A glutamate on one strand of the target, a peptidase A2 domain-containing protein from Bacteria candidate phyla, stood out as a charged residue among leucine, tyrosine and proline neighbours. The binder facing it was a nanobody of 113 residues. All structures and binding outcomes described here were computed predictions, and none came from an experiment.

Target sequence: MQYAKFPFTSIGKTYLGTISRPYALIEIGSKHISYWIPAEAIVDTGADYTLFPRNYADLLNVNLNIECKPDTTLGVGGSETIYLCKNLVKIKIGQWQKIVPVGFLERNDVPLLLGRLGCLEVFRLLFNNQITYFDGEK

Starting binder: QVQLQESGGGLVQAGGSLRLSCAASGNTFADNNYGWYRQAPGKEREFVAAIFPSGRTYYADSVKGRFTISRDNAKNTVYLQMNSLKPEDTAVYYCASDIGRYWGQGTQVTVSS

Predicted starting complex, target first:
Amino acid sequence: MQYAKFPFTSIGKTYLGTISRPYALIEIGSKHISYWIPAEAIVDTGADYTLFPRNYADLLNVNLNIECKPDTTLGVGGSETIYLCKNLVKIKIGQWQKIVPVGFLERNDVPLLLGRLGCLEVFRLLFNNQITYFDGEK
Amino acid sequence: QVQLQESGGGLVQAGGSLRLSCAASGNTFADNNYGWYRQAPGKEREFVAAIFPSGRTYYADSVKGRFTISRDNAKNTVYLQMNSLKPEDTAVYYCASDIGRYWGQGTQVTVSS
């Protein structure tokens, strides 16, 4: 079953050529809101967790201090606090919908990332000719 | 820093149309996506429509086929064309950038039956 597919999004030209990123159009929700919020997320198989900029916690009505567990993560720019949340955030990718464990970062100048845990690793995930395919079992 | 200014709200009869505008100004660090949200009295703010840097659009089910979001990159302005308006569409409409990082002040839309 194919749940969804998304063409890559071109972000510009560099000396090494045109750069395109594997963006997915997803919907996010939580137990605290009654509607879905669309977002574009980068498909990042190098990320352990699906990662949200800080402002998404407010939009999803998630209280980070009460409903999540703080932890420390190391990124390219150094260490930072991450708020790990389970059983709270819902993600829809085409026809696929699940509650996904996620992390909220302290800052907002980062993209939304789809990571492996409870998310990317459950698909037959394929990058082919600048299209990302989210396939399931037959 | 992004500043957002909505305009174009008002009173309209059911079945009518309005076009909302959102002028964006200021520097951006990341790709800007824009959206419209609305809030009726006594209810939580809800998503209406979004447009992403790729040009892709997305709509809440309640407005699909009636509302159209668009943008003019040269003017850094986002539009919401609202057709076939219903009394249920009565709300304050907010423009948002970066999935709710920045918000405008809102513009009132009132649809009379």

Residues were numbered sequentially along each chain, without an antibody numbering scheme. At the start, the binder's CDR2 loop lay against that glutamate, Glu40, and the nearby strands. CDR3 met the target's helix at Asn55, Tyr56 and Leu59, while the framework rested on target Tyr35.

## Candidate 1: position 101

The first candidate carried glutamate in place of Arg101, a CDR3 residue that leaned on target Asn108. In this model, the substitution appeared to leave the binder worse at binding than the starting design, which remained the reference. No reliable pose emerged, so the contacts offered no explanation.

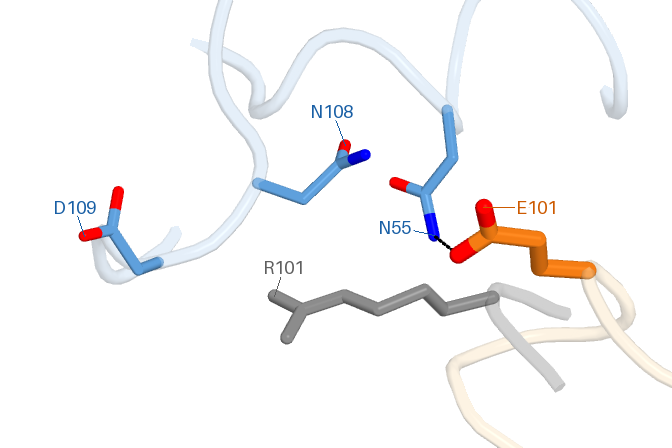
Glutamate (orange) in place of Arg101 (gray), with target Asn55, Asn108 and Asp109 (blue). The close-ups each come from a single predicted structure, whose polar contacts are dashed; the description keeps to bonds found in a majority of the models.

## Candidate 2: positions 56, 58 and 98

Threonine went in place of Arg56, lysine in place of Tyr58 and glycine in place of Asp98. Arg56 had formed a salt bridge with target Glu40 and hydrogen bonds to Thr9 and the Pro7 backbone. Tyr58 had touched target Pro38 and hydrogen-bonded to Glu27, and the Asp98 backbone had bonded to target Asn55.

Were these substitutions adopted, the prediction ran, the target would be held more weakly. The binder could not be placed with confidence, and the blame could not be divided.

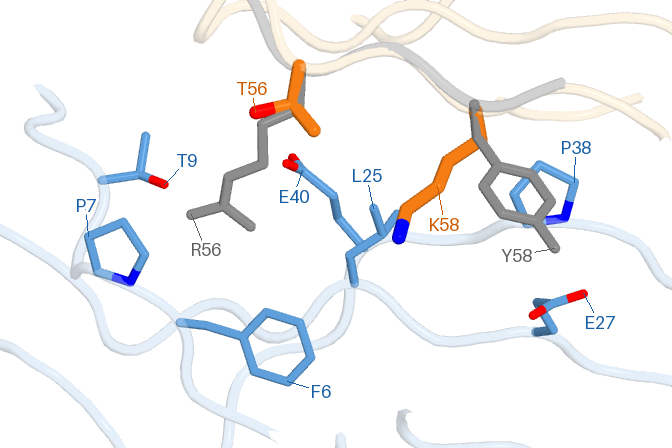
Threonine in place of Arg56 and lysine in place of Tyr58, laid onto the earlier pose near target Thr9, Glu27 and Glu40.

## Candidate 3: positions 31, 52 and 101

This candidate had leucine in place of Asp31, lysine in place of Phe52 and threonine in place of Arg101. Asp31 had lacked a steady partner, Phe52 had covered target Leu25, Pro38, Ala39 and Glu40, and Arg101 had touched target Asn108.

Together they left a weaker predicted binder, with no dependable pose. A charged lysine on that largely nonpolar patch may have been costly, but it was never tested alone.

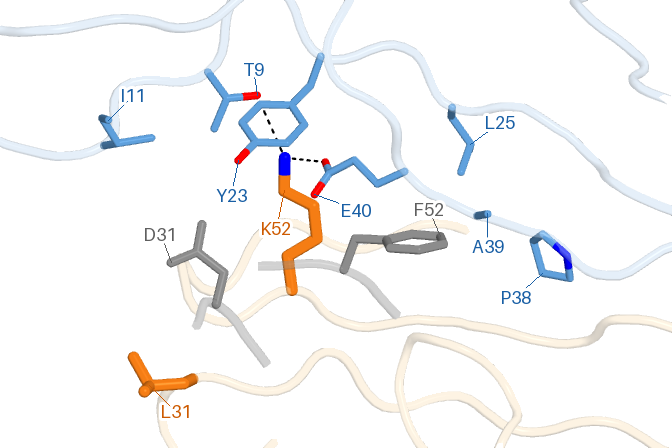
Lysine in place of Phe52 and leucine in place of Asp31, with target Tyr23, Leu25, Pro38 and Glu40.

## Candidate 4: positions 31, 99 and 100

Next came arginine in place of Asp31, tryptophan in place of Ile99 and leucine in place of Gly100. Ile99 had lain against target Tyr56 and Leu59, its backbone hydrogen-bonded to Asn55. Gly100 had only grazed Asn55, and Asp31 had made no lasting contact.

With these substitutions, the candidate likely ranked above the reference in predicted binding, and it became the new reference. The pose shifted. Leu100 took over the contacts with the target helix, while Trp99 settled against target Tyr23, Pro111 and Leu112 and hydrogen-bonded to the Glu40 backbone. Arg31 reached Tyr23 and formed a salt bridge with Glu40.

Elsewhere, binder Tyr37 and Arg45 met target Leu59 and binder Tyr58 met Leu25, although binder Glu44 and Ser54 lost their hydrogen bonds. Burying more nonpolar surface plausibly helped, but no single substitution could be credited.

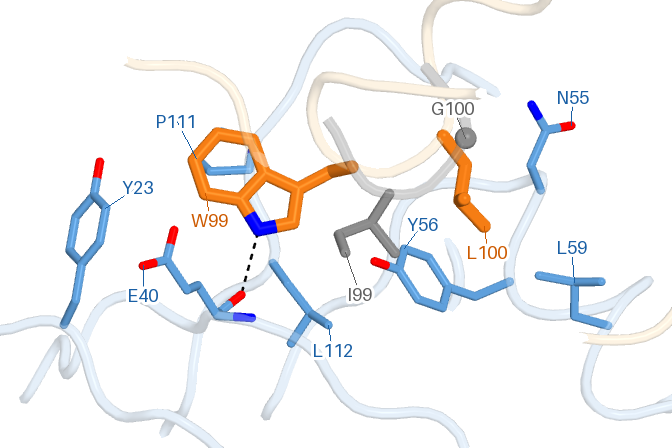
Tryptophan in place of Ile99 and leucine in place of Gly100, with the old binder laid onto the new pose near target Tyr23, Tyr56, Leu59 and Pro111.

## Candidate 5: position 33

Serine went in place of Asn33, a CDR1 residue that just brushed target Glu40. Relative to the reference, this candidate probably bound better in the model, and it was carried forward. Ser33 also made only glancing contact with Glu40, but binder Trp99 now reached target Ile42. The smaller side chain may have eased the local fit.

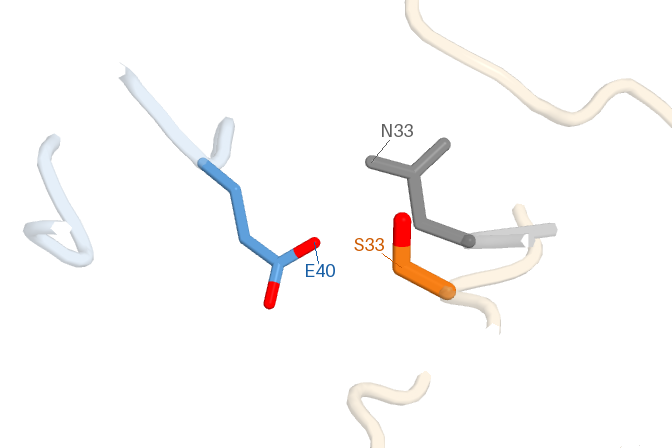
Serine in place of Asn33, beside target Glu40.

## Candidate 6: position 101

Glutamate in place of Arg101 was tried on this reference, where the arginine touched target Asn108 and Asp109. In this model, it appeared to leave the binder far worse at binding. No trustworthy pose was found. Repulsion from Asp109 was conceivable in this particular setting, but there were no contacts to confirm it.

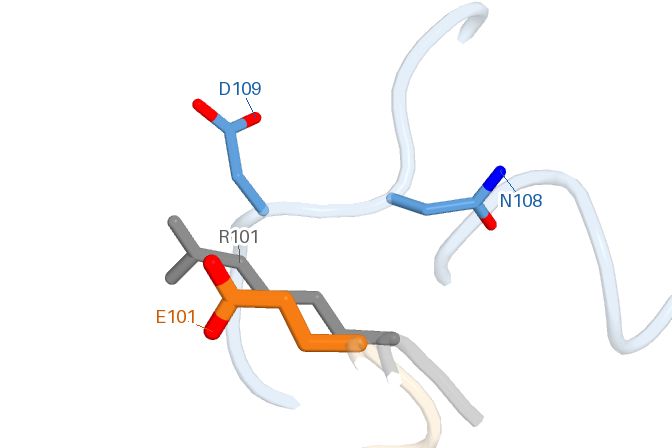
Glutamate in place of Arg101, laid onto the earlier pose beside target Asn108 and Asp109.

## Candidate 7: position 100

Alanine went in place of Leu100, which had nestled against target Asn55, Tyr56 and Leu59 with a backbone hydrogen bond to Asn55. Were alanine adopted, the target was expected to be held far more weakly. The pose became uncertain. A methyl group was probably too short to cover the face of the helix.

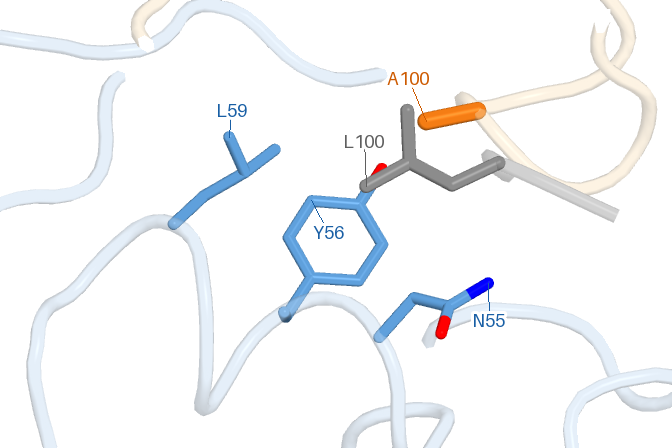
Alanine in place of Leu100, laid onto the earlier pose against target Asn55, Tyr56 and Leu59.

## Candidate 8: position 100

Tryptophan in place of Leu100 offered the same helix contacts a much larger side chain. It left the binder a far weaker one by prediction, again without a settled pose. Read alongside alanine, this suggested that the position depended on size and shape as well as hydrophobicity.

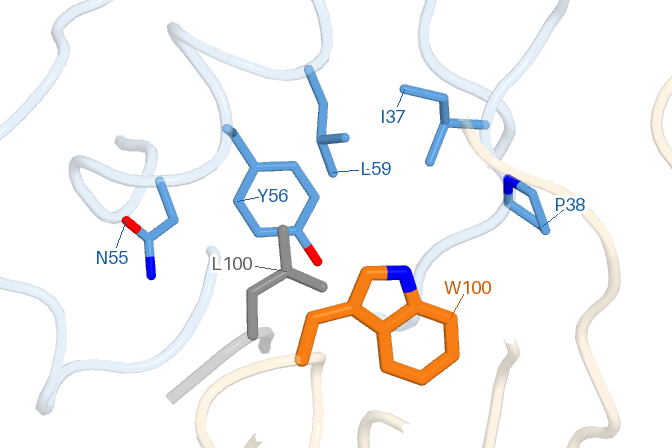
Tryptophan in place of Leu100, laid onto the earlier pose near target Ile37, Asn55, Tyr56 and Leu59.

## Candidate 9: position 56

Threonine in place of Arg56 now came alone. By this stage the arginine lacked its original polar partners and simply rested on target Leu25. With threonine, the candidate likely ranked above the reference in computed binding, and replaced it.

Thr56 kept the Leu25 contact, while binder Trp99 drew away from target Ile42. The contacts did not explain the gain, though shedding a long, flexible side chain with an unpaired charge may have helped. The same substitution had been part of candidate 2, so a losing combination was a poor guide to its members.

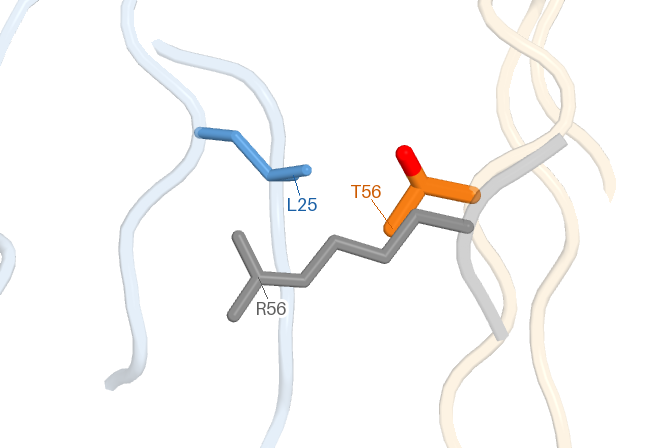
Threonine in place of Arg56, beside target Leu25.

## Candidate 10: position 99

Arginine went in place of Trp99, which had touched target Tyr23, Pro111 and Leu112 and bonded to the Glu40 backbone. Relative to the reference, this candidate was predicted to bind far worse.

Arg99 still met Pro111 and Leu112 and hydrogen-bonded to the target's Val110 backbone, but it lost Tyr23 and Glu40. A hydrogen bond that binder Ser33 had by then formed with Glu40 also disappeared, as did the packing of Leu100 against target Asn55. A slender, charged chain probably could not stand in for the broad indole ring.

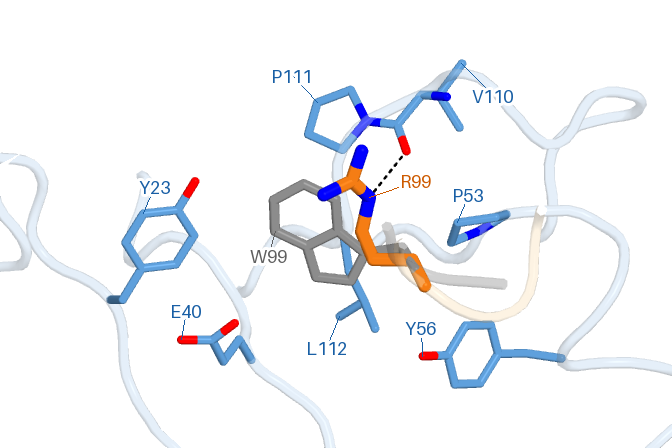
Arginine in place of Trp99, among target Tyr23, Glu40, Val110, Pro111 and Leu112.

## Candidate 11: position 101

Glutamate in place of Arg101 returned, with the arginine still against target Asn108 and Asp109. In this model, it appeared to leave the binder no better or worse at binding, and the reference kept arginine.

Glu101 touched the same residues. Only position 56 distinguished this candidate from candidate 6, so the cost of glutamate seemed to depend on the rest of the binder. Simple charge repulsion could not account for both results.

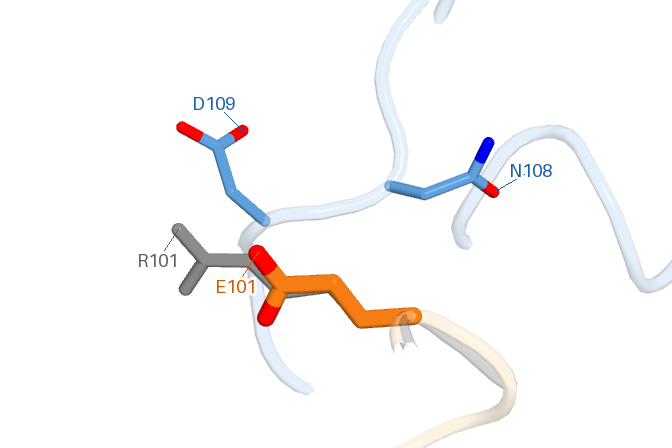
Glutamate in place of Arg101, with target Asn108 and Asp109.

## Candidate 12: position 58

Asparagine went in place of Tyr58, a CDR2 residue that spanned target Leu25, Glu27 and Pro38. Were it adopted, the modelled hold on the target would be far weaker. No convincing pose remained. A short polar amide presumably could not cover the strand surface as the ring had.

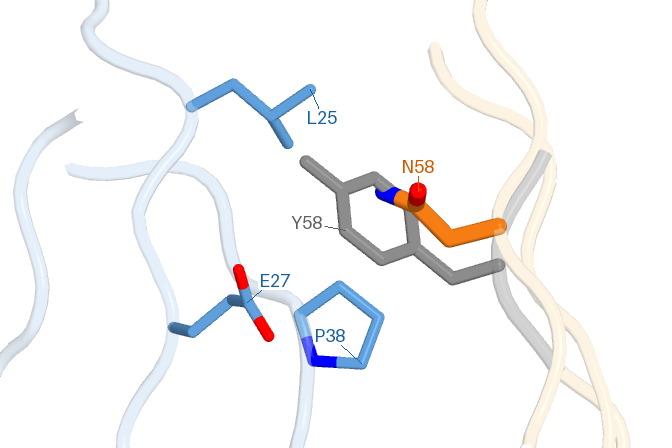
Asparagine in place of Tyr58, with target Leu25, Glu27 and Pro38.

## Candidate 13: positions 52 and 53

CDR2 received methionine in place of Phe52 and leucine in place of Pro53. Phe52 had covered target Leu25, Pro38, Ala39 and Glu40, whereas Pro53 had scarcely reached Glu40. The pair left a stronger predicted binder, which became the reference.

Met52 kept those contacts except for Glu40. Leu53 lay against target Tyr23 and Glu40 and made a backbone hydrogen bond to the latter, and binder Ala50 gained contact with Pro38. Proline has no backbone NH, so replacing it may have supplied a donor for the glutamate, although the two substitutions were not separated.

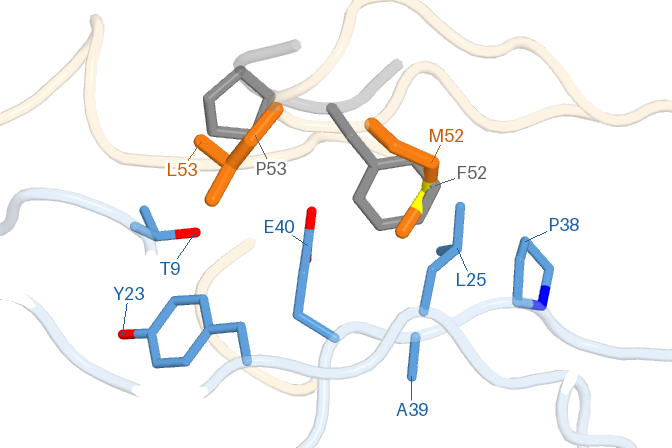
Methionine in place of Phe52 and leucine in place of Pro53, with target Tyr23, Leu25, Pro38 and Glu40.

## Candidate 14: position 58

Leucine went in place of Tyr58, which still lay across target Leu25, Glu27 and Pro38. With leucine, the candidate likely ranked far below the reference in predicted binding. Leu58 retained Leu25 and Pro38 but missed Glu27, and binder Ala50 lost Pro38. Taken with asparagine, this pointed to a need for tyrosine's reach and flat ring.

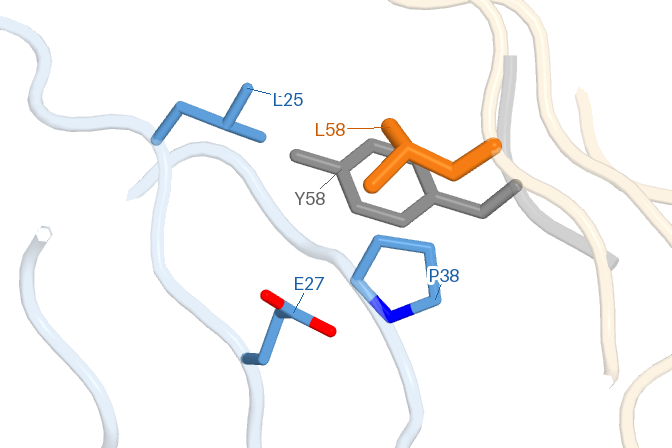
Leucine in place of Tyr58, with target Leu25, Glu27 and Pro38.

## Candidate 15: position 101

Asparagine in place of Arg101 put a neutral side chain where arginine had touched target Asn108 and Asp109. Relative to the reference, it probably bound far worse in the model.

Asn101 kept both partners. In CDR2, Ala50 lost target Pro38 and Tyr58 lost Leu25, while Met52 gained target Glu40 and Leu53 gained Thr9. These mixed changes did not clearly explain so large a drop.

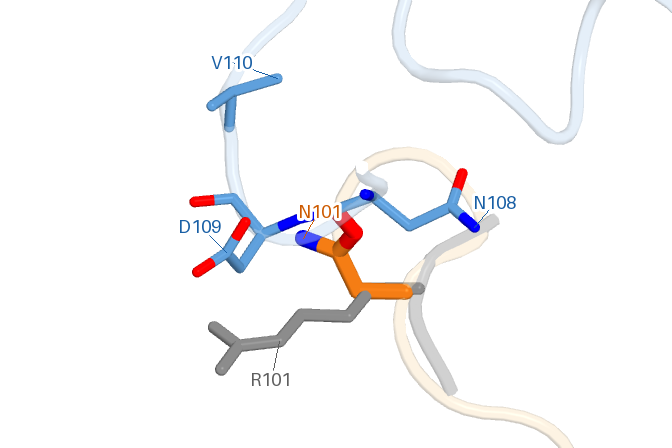
Asparagine in place of Arg101, with target Asn108, Asp109 and Val110.

## Candidate 16: position 100

Phenylalanine went in place of Leu100, the residue seated on target Asn55, Tyr56 and Leu59. In this model, it appeared to leave the binder far worse at binding, and no pose was secure. As with tryptophan, a rigid ring seemed to fit poorly where branched leucine had sat.

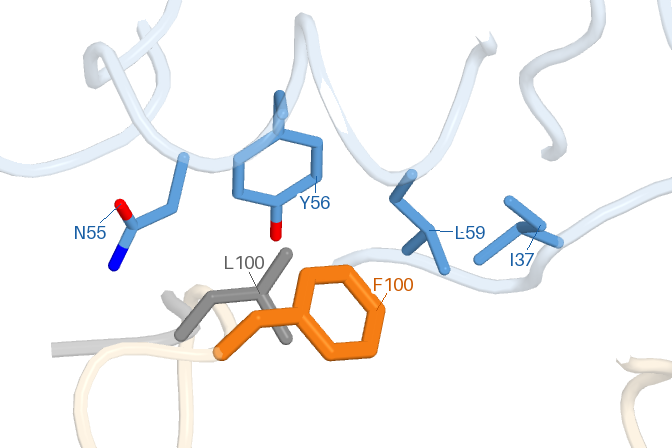
Phenylalanine in place of Leu100, with target Ile37, Asn55, Tyr56 and Leu59.

## Candidate 17: positions 50, 52 and 99

This candidate combined valine in place of Ala50, phenylalanine in place of Met52 and methionine in place of Trp99. On the target, Ala50 had touched Pro38; Met52 had touched Leu25, Pro38 and Ala39; and Trp99 had engaged Tyr23, Glu40, Pro111 and Leu112.

Were all three adopted, the target was predicted to be held far more weakly. Val50 and Phe52 preserved their positions' contacts, with Phe52 adding Glu40, but Met99 met only target Tyr56 and Pro111. Binder Arg45, Phe47 and Tyr58 also lost some packing. Removal of the indole was a plausible cause, though it was not isolated here.

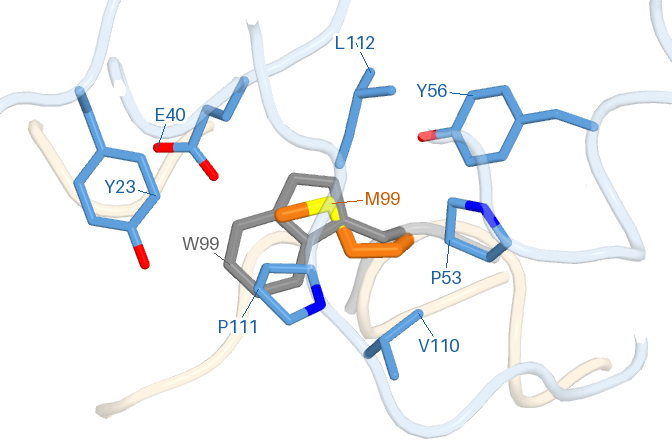
Methionine in place of Trp99, among target Tyr23, Glu40, Tyr56, Pro111 and Leu112.

## The resulting design

Candidate 13 was the best overall, with far better predicted binding than the start. It also carried the substitutions of candidates 4, 5 and 9.

Final binder: QVQLQESGGGLVQAGGSLRLSCAASGNTFARNSYGWYRQAPGKEREFVAAIMLSGTTYYADSVKGRFTISRDNAKNTVYLQMNSLKPEDTAVYYCASDWLRYWGQGTQVTVSS

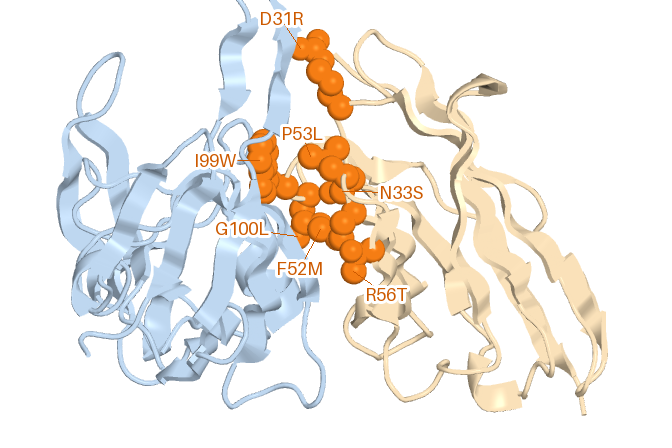
The whole final complex, with the target pale blue, the binder pale orange and the side chains that differed from the start as orange spheres.

The predictions favored an interface carried by closely fitted side chains: tryptophan at binder position 99 against target Tyr23, Pro111 and Leu112, leucine at 100 on the target helix, and tyrosine at 58 across target Leu25, Glu27 and Pro38. Target Glu40 was well served by uncharged hydrogen-bond partners, namely binder Ser33, Trp99 and the backbone of Leu53. Methionine at 52, paired with that leucine, and threonine at 56 suited the strands, while the framework supported the pose at target Tyr35 and Leu59.

The predictions argued against a tiny or aromatic residue at 100, a shorter nonaromatic one at 58, and giving up the indole at 99. At 101, arginine was the safest choice, since asparagine fared poorly and glutamate was tolerated in only one background.